The target is a DUF5615 domain-containing protein.

Target sequence: MRLLFDQNISFRVVKQLRATLPEVVGVRECGLLNADDFQIWEYARQNNYTVVSFDKDIPDIGSVRGFPPKIIWLRTGNLSNQSIISLFKNHFEQFAAFIANERKGCLMIFPASALDNQITEE

Starting minibinder sequence: MVELFRDKKGRILLLIRNKQGGSMKVYLDKEKEPYVDEIIRKVESIIENDELLLFVRDPETGEIFLHLN

The two are predicted to dock like this:
């Protein structure tokens, strides 16, 4: 599972996840610390990563330009580093199924308490 | 709470409503439609326990689908 975590996700999360998911990287390791969202998206496209992001900016690029790269959009609000790590460990099979799916470009993750009607807007 | 609808093409839509009054309308993958009763029970359990709901968006249509293993 090749994941690229954007600048909003701590390099400590990436380091800890790599113990069980050896192909995960962050923007720091890719020389993208000062990159804009399009540069991160394009790097992921060229290098066959799925992008993991908290905000809408990278998913918005994907909605216009399509996939690849696939995008995992964490609509969870602020999560602790440990909660992010647990998310990827506990939902591994769901993430792997999404990545393997040929029709789907963006996976969105919500706590059930955080649903709102705005998700259907482009 | 989950309500079942069909669109004009006969596809199943689920209206998923949480305890806070938020909601989302989502499709099921076609192969999952025969299992809709079981899926509704699973989604209701996720809502009750404030667990995570996973959705995917079709980049061509913008349609949102429920993502389950």

All structures and binding outcomes described here are computed predictions rather than measurements.

Problem: The starting minibinder is the template until a design improves on it. Its Ser23, on strand 3, only grazes target Leu115 and Asp116. What does the mutation S23Q do?

Solution: Predicted binding is essentially unchanged. The longer Gln23 reaches target Asn117, while binder Leu52 loses contact with target His91.

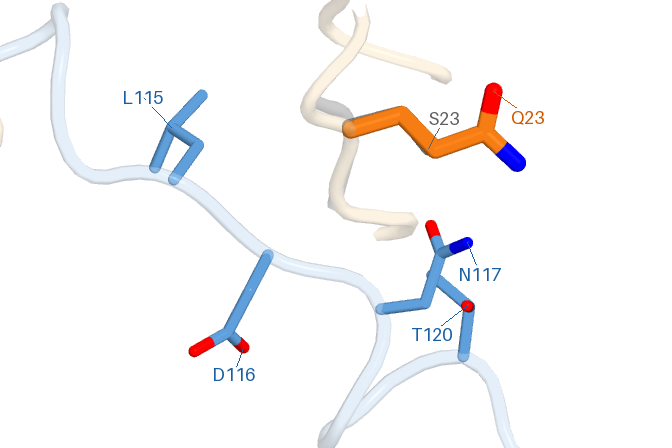
S23Q is shown with the old side chain in gray, the new one in orange, and target Leu115, Asp116, Asn117 and Thr120 in blue. Each close-up shows one of several predicted models, with close polar atoms joined by dashes; the description keeps to bonds found in a majority of the models.

Problem: Binder Phe65, on strand 5, rests against target Lys104. What happens when F65Y adds a hydroxyl to its ring?

Solution: The design is predicted to bind about as well as the template. Tyr65 makes no consistent contact with the target, suggesting that the original one contributes little.

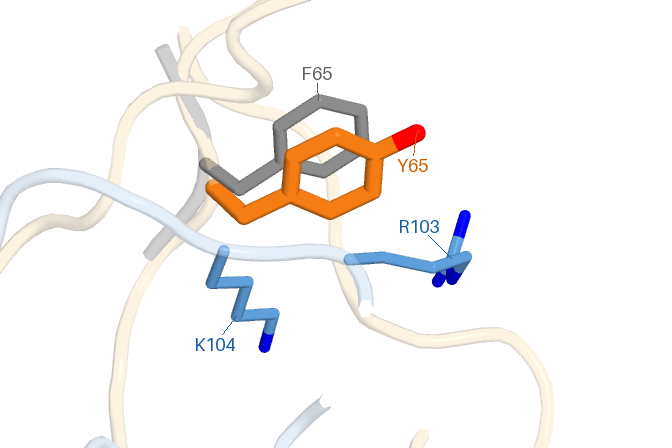
F65Y is shown with target Arg103 and Lys104.

Problem: S23T adds a methyl group to the binder serine that skims target Leu115 and Asp116. Does that matter?

Solution: Predicted binding stays about the same. Thr23 hydrogen-bonds to target Asn117, but binder Met24 loses contact with target Ile119, and the two effects may cancel.

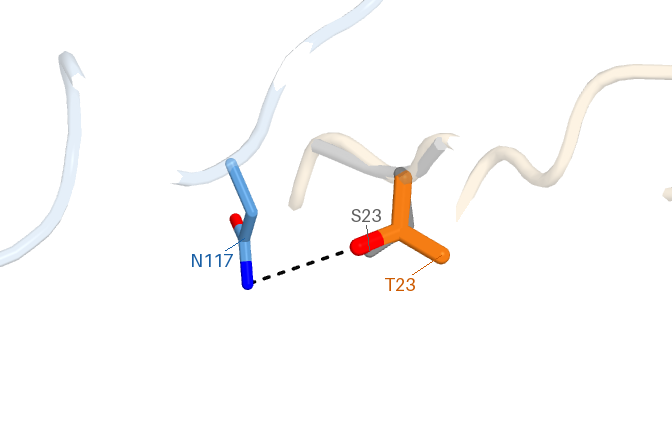
S23T is shown with target Asn117.

Problem: Ile46, in the binder's helix, lightly brushes target Ala112. How does the aromatic ring of I46F fare?

Solution: Predicted binding is reduced. Phe46 still only brushes Ala112, but binder Leu52 gains contact with target Phe110 and binder Leu53 loses target Leu115. The bulkier ring may displace strand 4, which carries both binder leucines and pairs with a target strand.

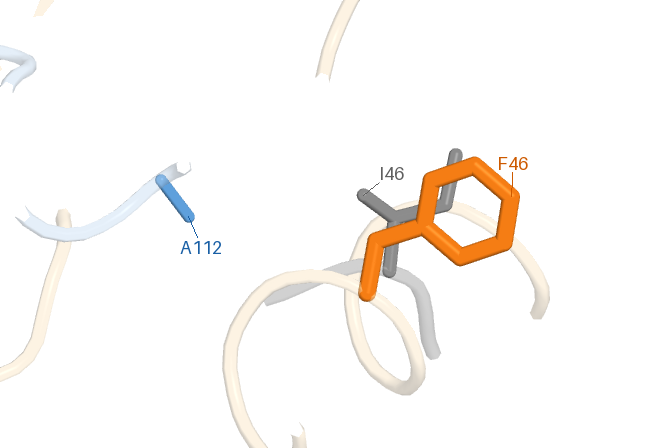
I46F is shown with target Ala112.

Problem: Binder Arg57, on strand 4, shares a backbone hydrogen bond with target Cys106. What follows when R57Q removes its charge?

Solution: There is little change in predicted binding. Gln57 keeps the bond, which needs no side-chain atoms. Target His91 trades binder Leu52 for Leu54, and binder Ile64 gains contact with target Ile119.

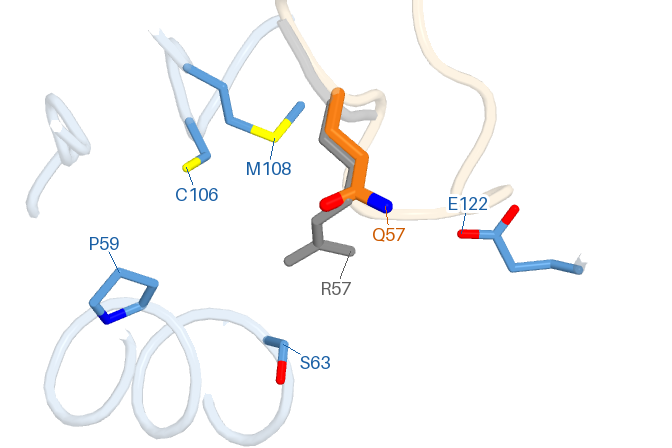
R57Q is shown with target Pro59, Ser63, Cys106, Met108 and Glu122.

Problem: Binder loop residue His67 lies against target Gln94, Ala97, Phe98 and Leu107 and hydrogen-bonds to the Gln94 backbone. What is the effect of H67R?

Solution: Predicted binding holds roughly steady. Arg67 exchanges those contacts for a salt bridge with target Glu102, close to the like charge of target Lys104, which loses its salt bridge with binder Asp29. Binder Val56 now touches Glu102, and binder Arg57 hydrogen-bonds to target Ser63 and the backbone of target Pro59. Gains and losses appear to balance.

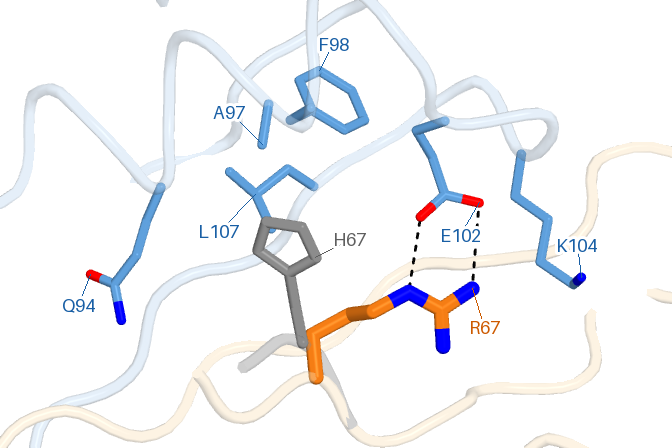
H67R is shown with target Gln94, Ala97, Phe98, Glu102, Lys104 and Leu107.

Problem: Binder Ser23 sits at the fringe of target Leu115 and Asp116. What does the short amide of S23N bring?

Solution: The design is predicted to bind much like the template. Asn23 makes only glancing contacts with those residues and target Gln118 and Ile119, while binder Met24 loses its contact with Ile119.

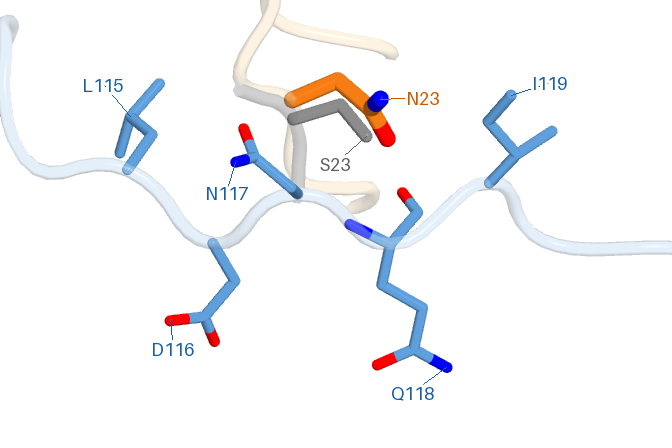
S23N is shown with the target stretch from Leu115 to Ile119.

Problem: Binder Val56, on strand 4, sits against target Phe98, Lys104 and Leu107. What happens when V56A trims it to a methyl group?

Solution: The design is predicted to bind better and becomes the template. Ala56 still touches Phe98 and Lys104, though no longer Leu107. No new contact explains the gain, but a smaller side chain may let the paired strands settle together more easily.

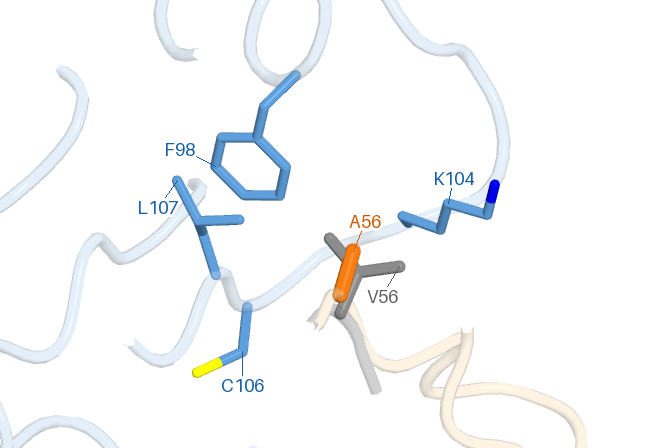
V56A is shown with target Phe98, Lys104, Cys106 and Leu107.

Problem: On strand 4 of this template, Leu54 contacts target His91, Gln94, Leu107 and Ile109. How does L54M compare?

Solution: Predicted binding is about unchanged, so Leu54 stays. Met54 meets the same residues, suggesting that this largely nonpolar patch accepts either of these similarly sized hydrophobic side chains.

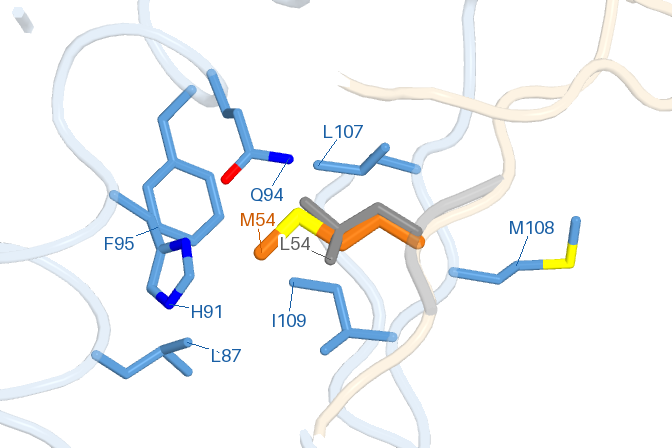
L54M is shown among target residues including His91, Gln94, Leu107 and Ile109.

Problem: Binder Leu53, also on strand 4, pairs its backbone with target Phe110 and lays its side chain against target Ala112 and Leu115. What does L53N do?

Solution: The design is predicted to bind far worse. It cannot be placed reliably on the target, so its contacts are unknown. Asparagine is close to leucine in size but polar, and burying its amide without hydrogen-bond partners is probably costly.

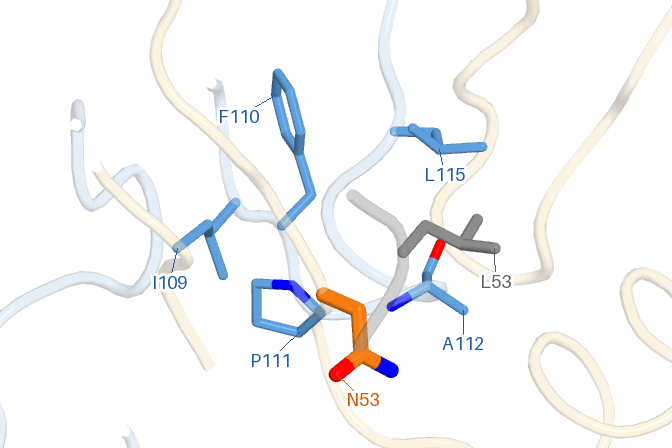
L53N is overlaid on the template's pose, with target Ile109, Phe110, Pro111, Ala112 and Leu115.

Problem: Binder Pro59, in the loop after strand 4, touches target Phe67 and Lys104. What comes of P59K?

Solution: Predicted binding is improved, and the template now carries V56A/P59K. Lys59 lies against target Phe67 and Arg103, hydrogen-bonds to the backbone of target Glu102, and pairs its own backbone with that of Arg103. Proline is rigid and lacks a backbone NH, so replacing it plausibly lets the pairing extend into this loop.

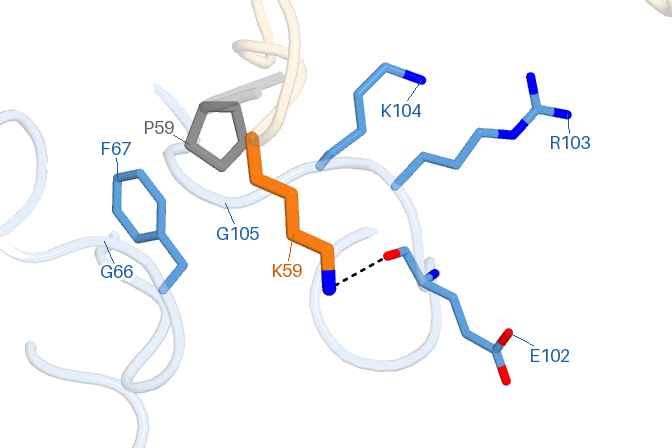
P59K is shown among target residues including Phe67, Glu102, Arg103 and Lys104.

Problem: Binder Ile16, on strand 2, leans on target Leu115. How does the design respond to I16E?

Solution: Predicted binding is reduced. Glu16 has no lasting target contact, binder Asn18 loses its hydrogen bonds to the backbone of target Ala112 and Ser113, and binder Gln20 leaves Ser113. A polar group is a poor partner for leucine, and the mismatch seems to loosen this whole corner.

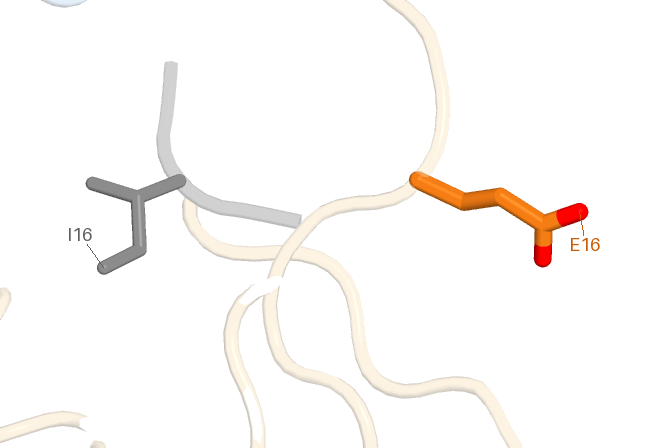
I16E is shown with the old binder overlaid on the new pose and no target residue near enough to draw.

Problem: Binder His67 spans target Gln94, Ala97, Phe98 and Leu107, with a hydrogen bond to the Gln94 backbone. What does H67N change?

Solution: The design is predicted to bind worse. Asn67 retains only the Leu107 contact. Arginine also gives up the histidine's contacts but gains a salt bridge, whereas the shorter asparagine apparently finds nothing in return.

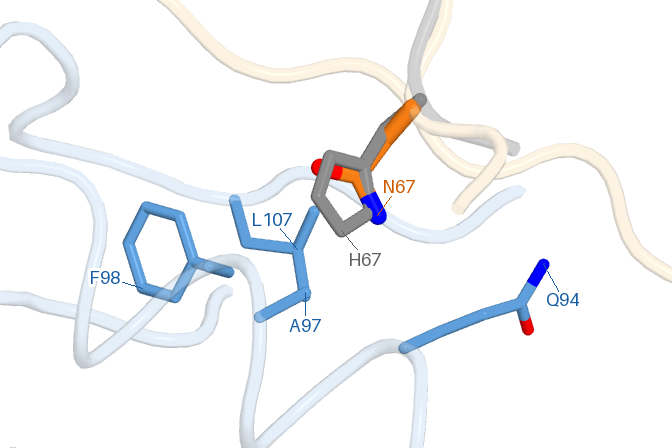
H67N is shown with target Gln94, Ala97, Phe98 and Leu107.

Problem: The template's Ser23 makes only faint contact with target Leu115. Does the long, charged side chain of S23R make a difference?

Solution: Predicted binding is much the same, although Arg23 reaches target Ile119. Glutamine, threonine and asparagine give the same outcome, so this position is probably too peripheral to matter much.

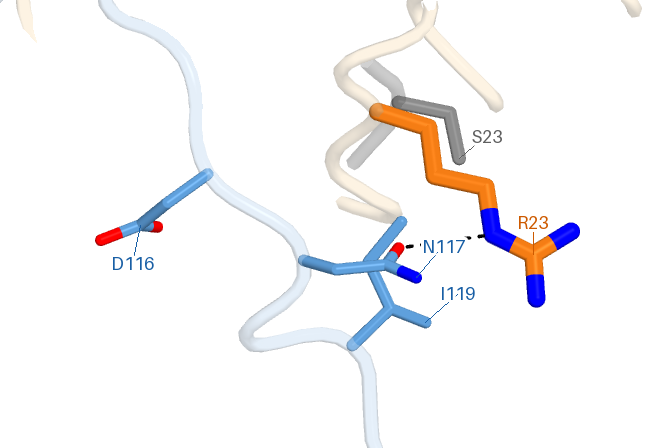
S23R is shown with target Asp116, Asn117 and Ile119.

Problem: Binder Lys59 contacts target Phe67 and Arg103 and hydrogen-bonds to the backbones of target Glu102 and Arg103. How does K59R, which keeps the charge, perform?

Solution: The design is predicted to bind about equally well, and Lys59 stays. Arg59 hydrogen-bonds to the backbone of Phe67 instead of Glu102 and keeps the other contacts. The backbone pairing with Arg103, shared by both residues but missing with proline, may be what counts.

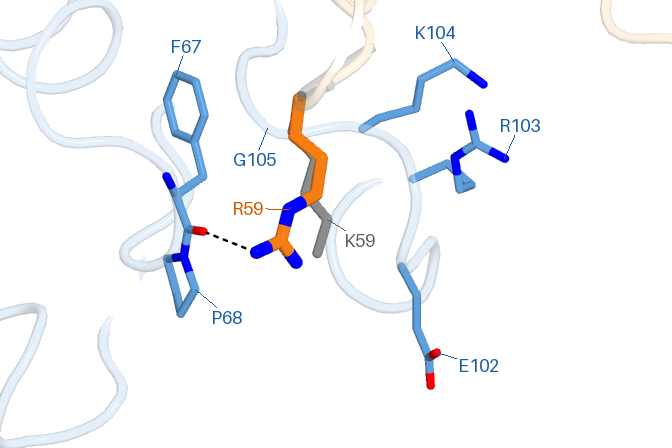
K59R is shown among target residues including Phe67, Glu102 and Arg103.

Problem: I16N puts an uncharged amide where binder Ile16 meets target Leu115. What is the result?

Solution: Predicted binding is reduced. Asn16 merely grazes target Leu115 and Ile119, and binder Asn18 and Gln20 lose the same contacts as with I16E. Since both replacements fall short, the likely cause is lost hydrophobic contact more than charge.

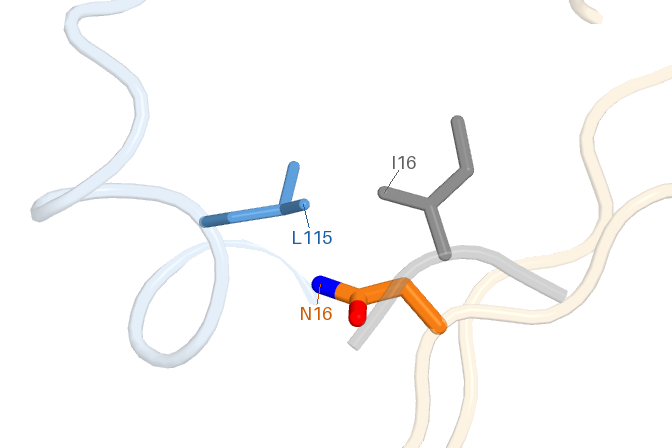
I16N is shown with target Leu115.

Problem: Leu68, in the binder's C-terminal tail, just brushes target Gln94. What happens when L68I moves the branch in its side chain?

Solution: The design is predicted to bind better, making V56A/P59K/L68I the template. Ile68 has the same faint contact with Gln94, so the contacts do not explain the gain.

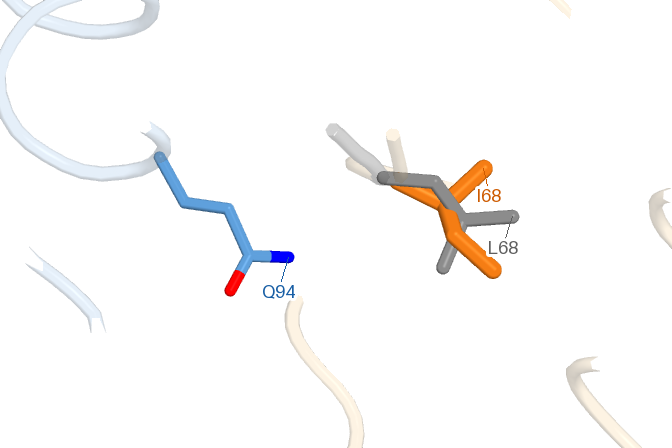
L68I is shown with target Gln94.

Problem: Binder Met24, on strand 3, covers target Leu115 and Ile119. How does the shorter, branched side chain of M24V fare?

Solution: Predicted binding is effectively unchanged, and the template keeps Met24. Val24 holds both contacts and adds target Thr120, while binder Ser23 gains a backbone hydrogen bond with target Asn117. Either hydrophobic residue seems sufficient.

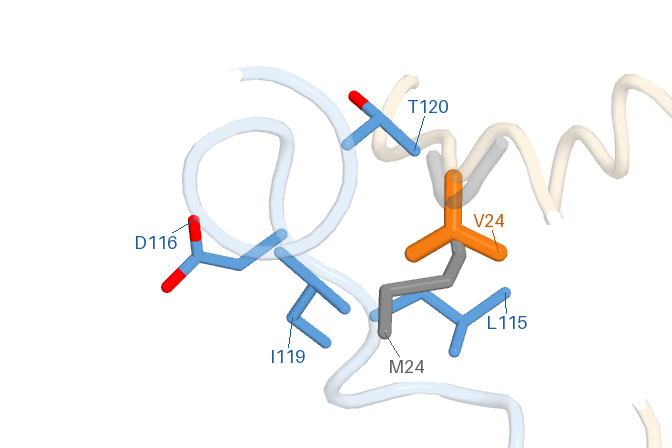
M24V is shown with target Leu115, Asp116, Ile119 and Thr120.

Problem: Binder Asp50, in the loop before strand 4, hydrogen-bonds to both the backbone and the side chain of target Ser113. What does D50Y do?

Solution: Predicted binding remains about level, so Asp50 stays. Tyr50 loses those bonds and scarcely reaches Ser113, while binder Glu31 gains a salt bridge with target Arg103. The bridge may compensate, or the bonds may be worth little.

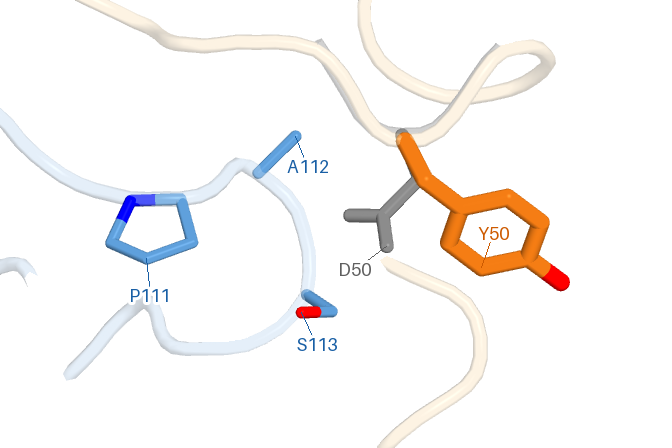
D50Y is shown with target Pro111, Ala112 and Ser113.

The best design overall carries V56A/P59K/L68I and is predicted to bind far better than the start, with a confidently modelled interface.

Final sequence: MVELFRDKKGRILLLIRNKQGGSMKVYLDKEKEPYVDEIIRKVESIIENDELLLFARDKETGEIFLHIN

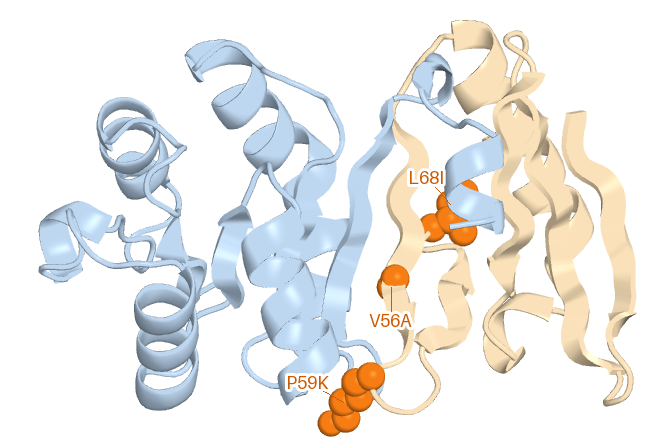
The final complex is shown with the target in pale blue, the binder in pale orange and the side chains that differ from the start as orange spheres.

The predictions favor a binder whose residues 51 to 59 pair backbone to backbone with the target from Ala112 back to Arg103. Along that binder stretch, they favor a hydrophobic Leu53 against target Ala112 and Leu115, leucine or methionine at 54, and alanine over valine at 56. At 59, lysine or arginine extends the pairing where proline does not. Binder Leu52 and Phe55 add nonpolar contacts, though neither is varied here.

Around this core, the predictions favor hydrophobic binder residues at 16 and 24, near target Leu115, and histidine or arginine at 67. They also prefer isoleucine to leucine at 68, for unclear reasons. Binder positions 23, 50, 57 and 65 tolerate the mutations tried. The changes to avoid are polar residues at 16, phenylalanine at 46, asparagine at 67 and, above all, asparagine in place of Leu53.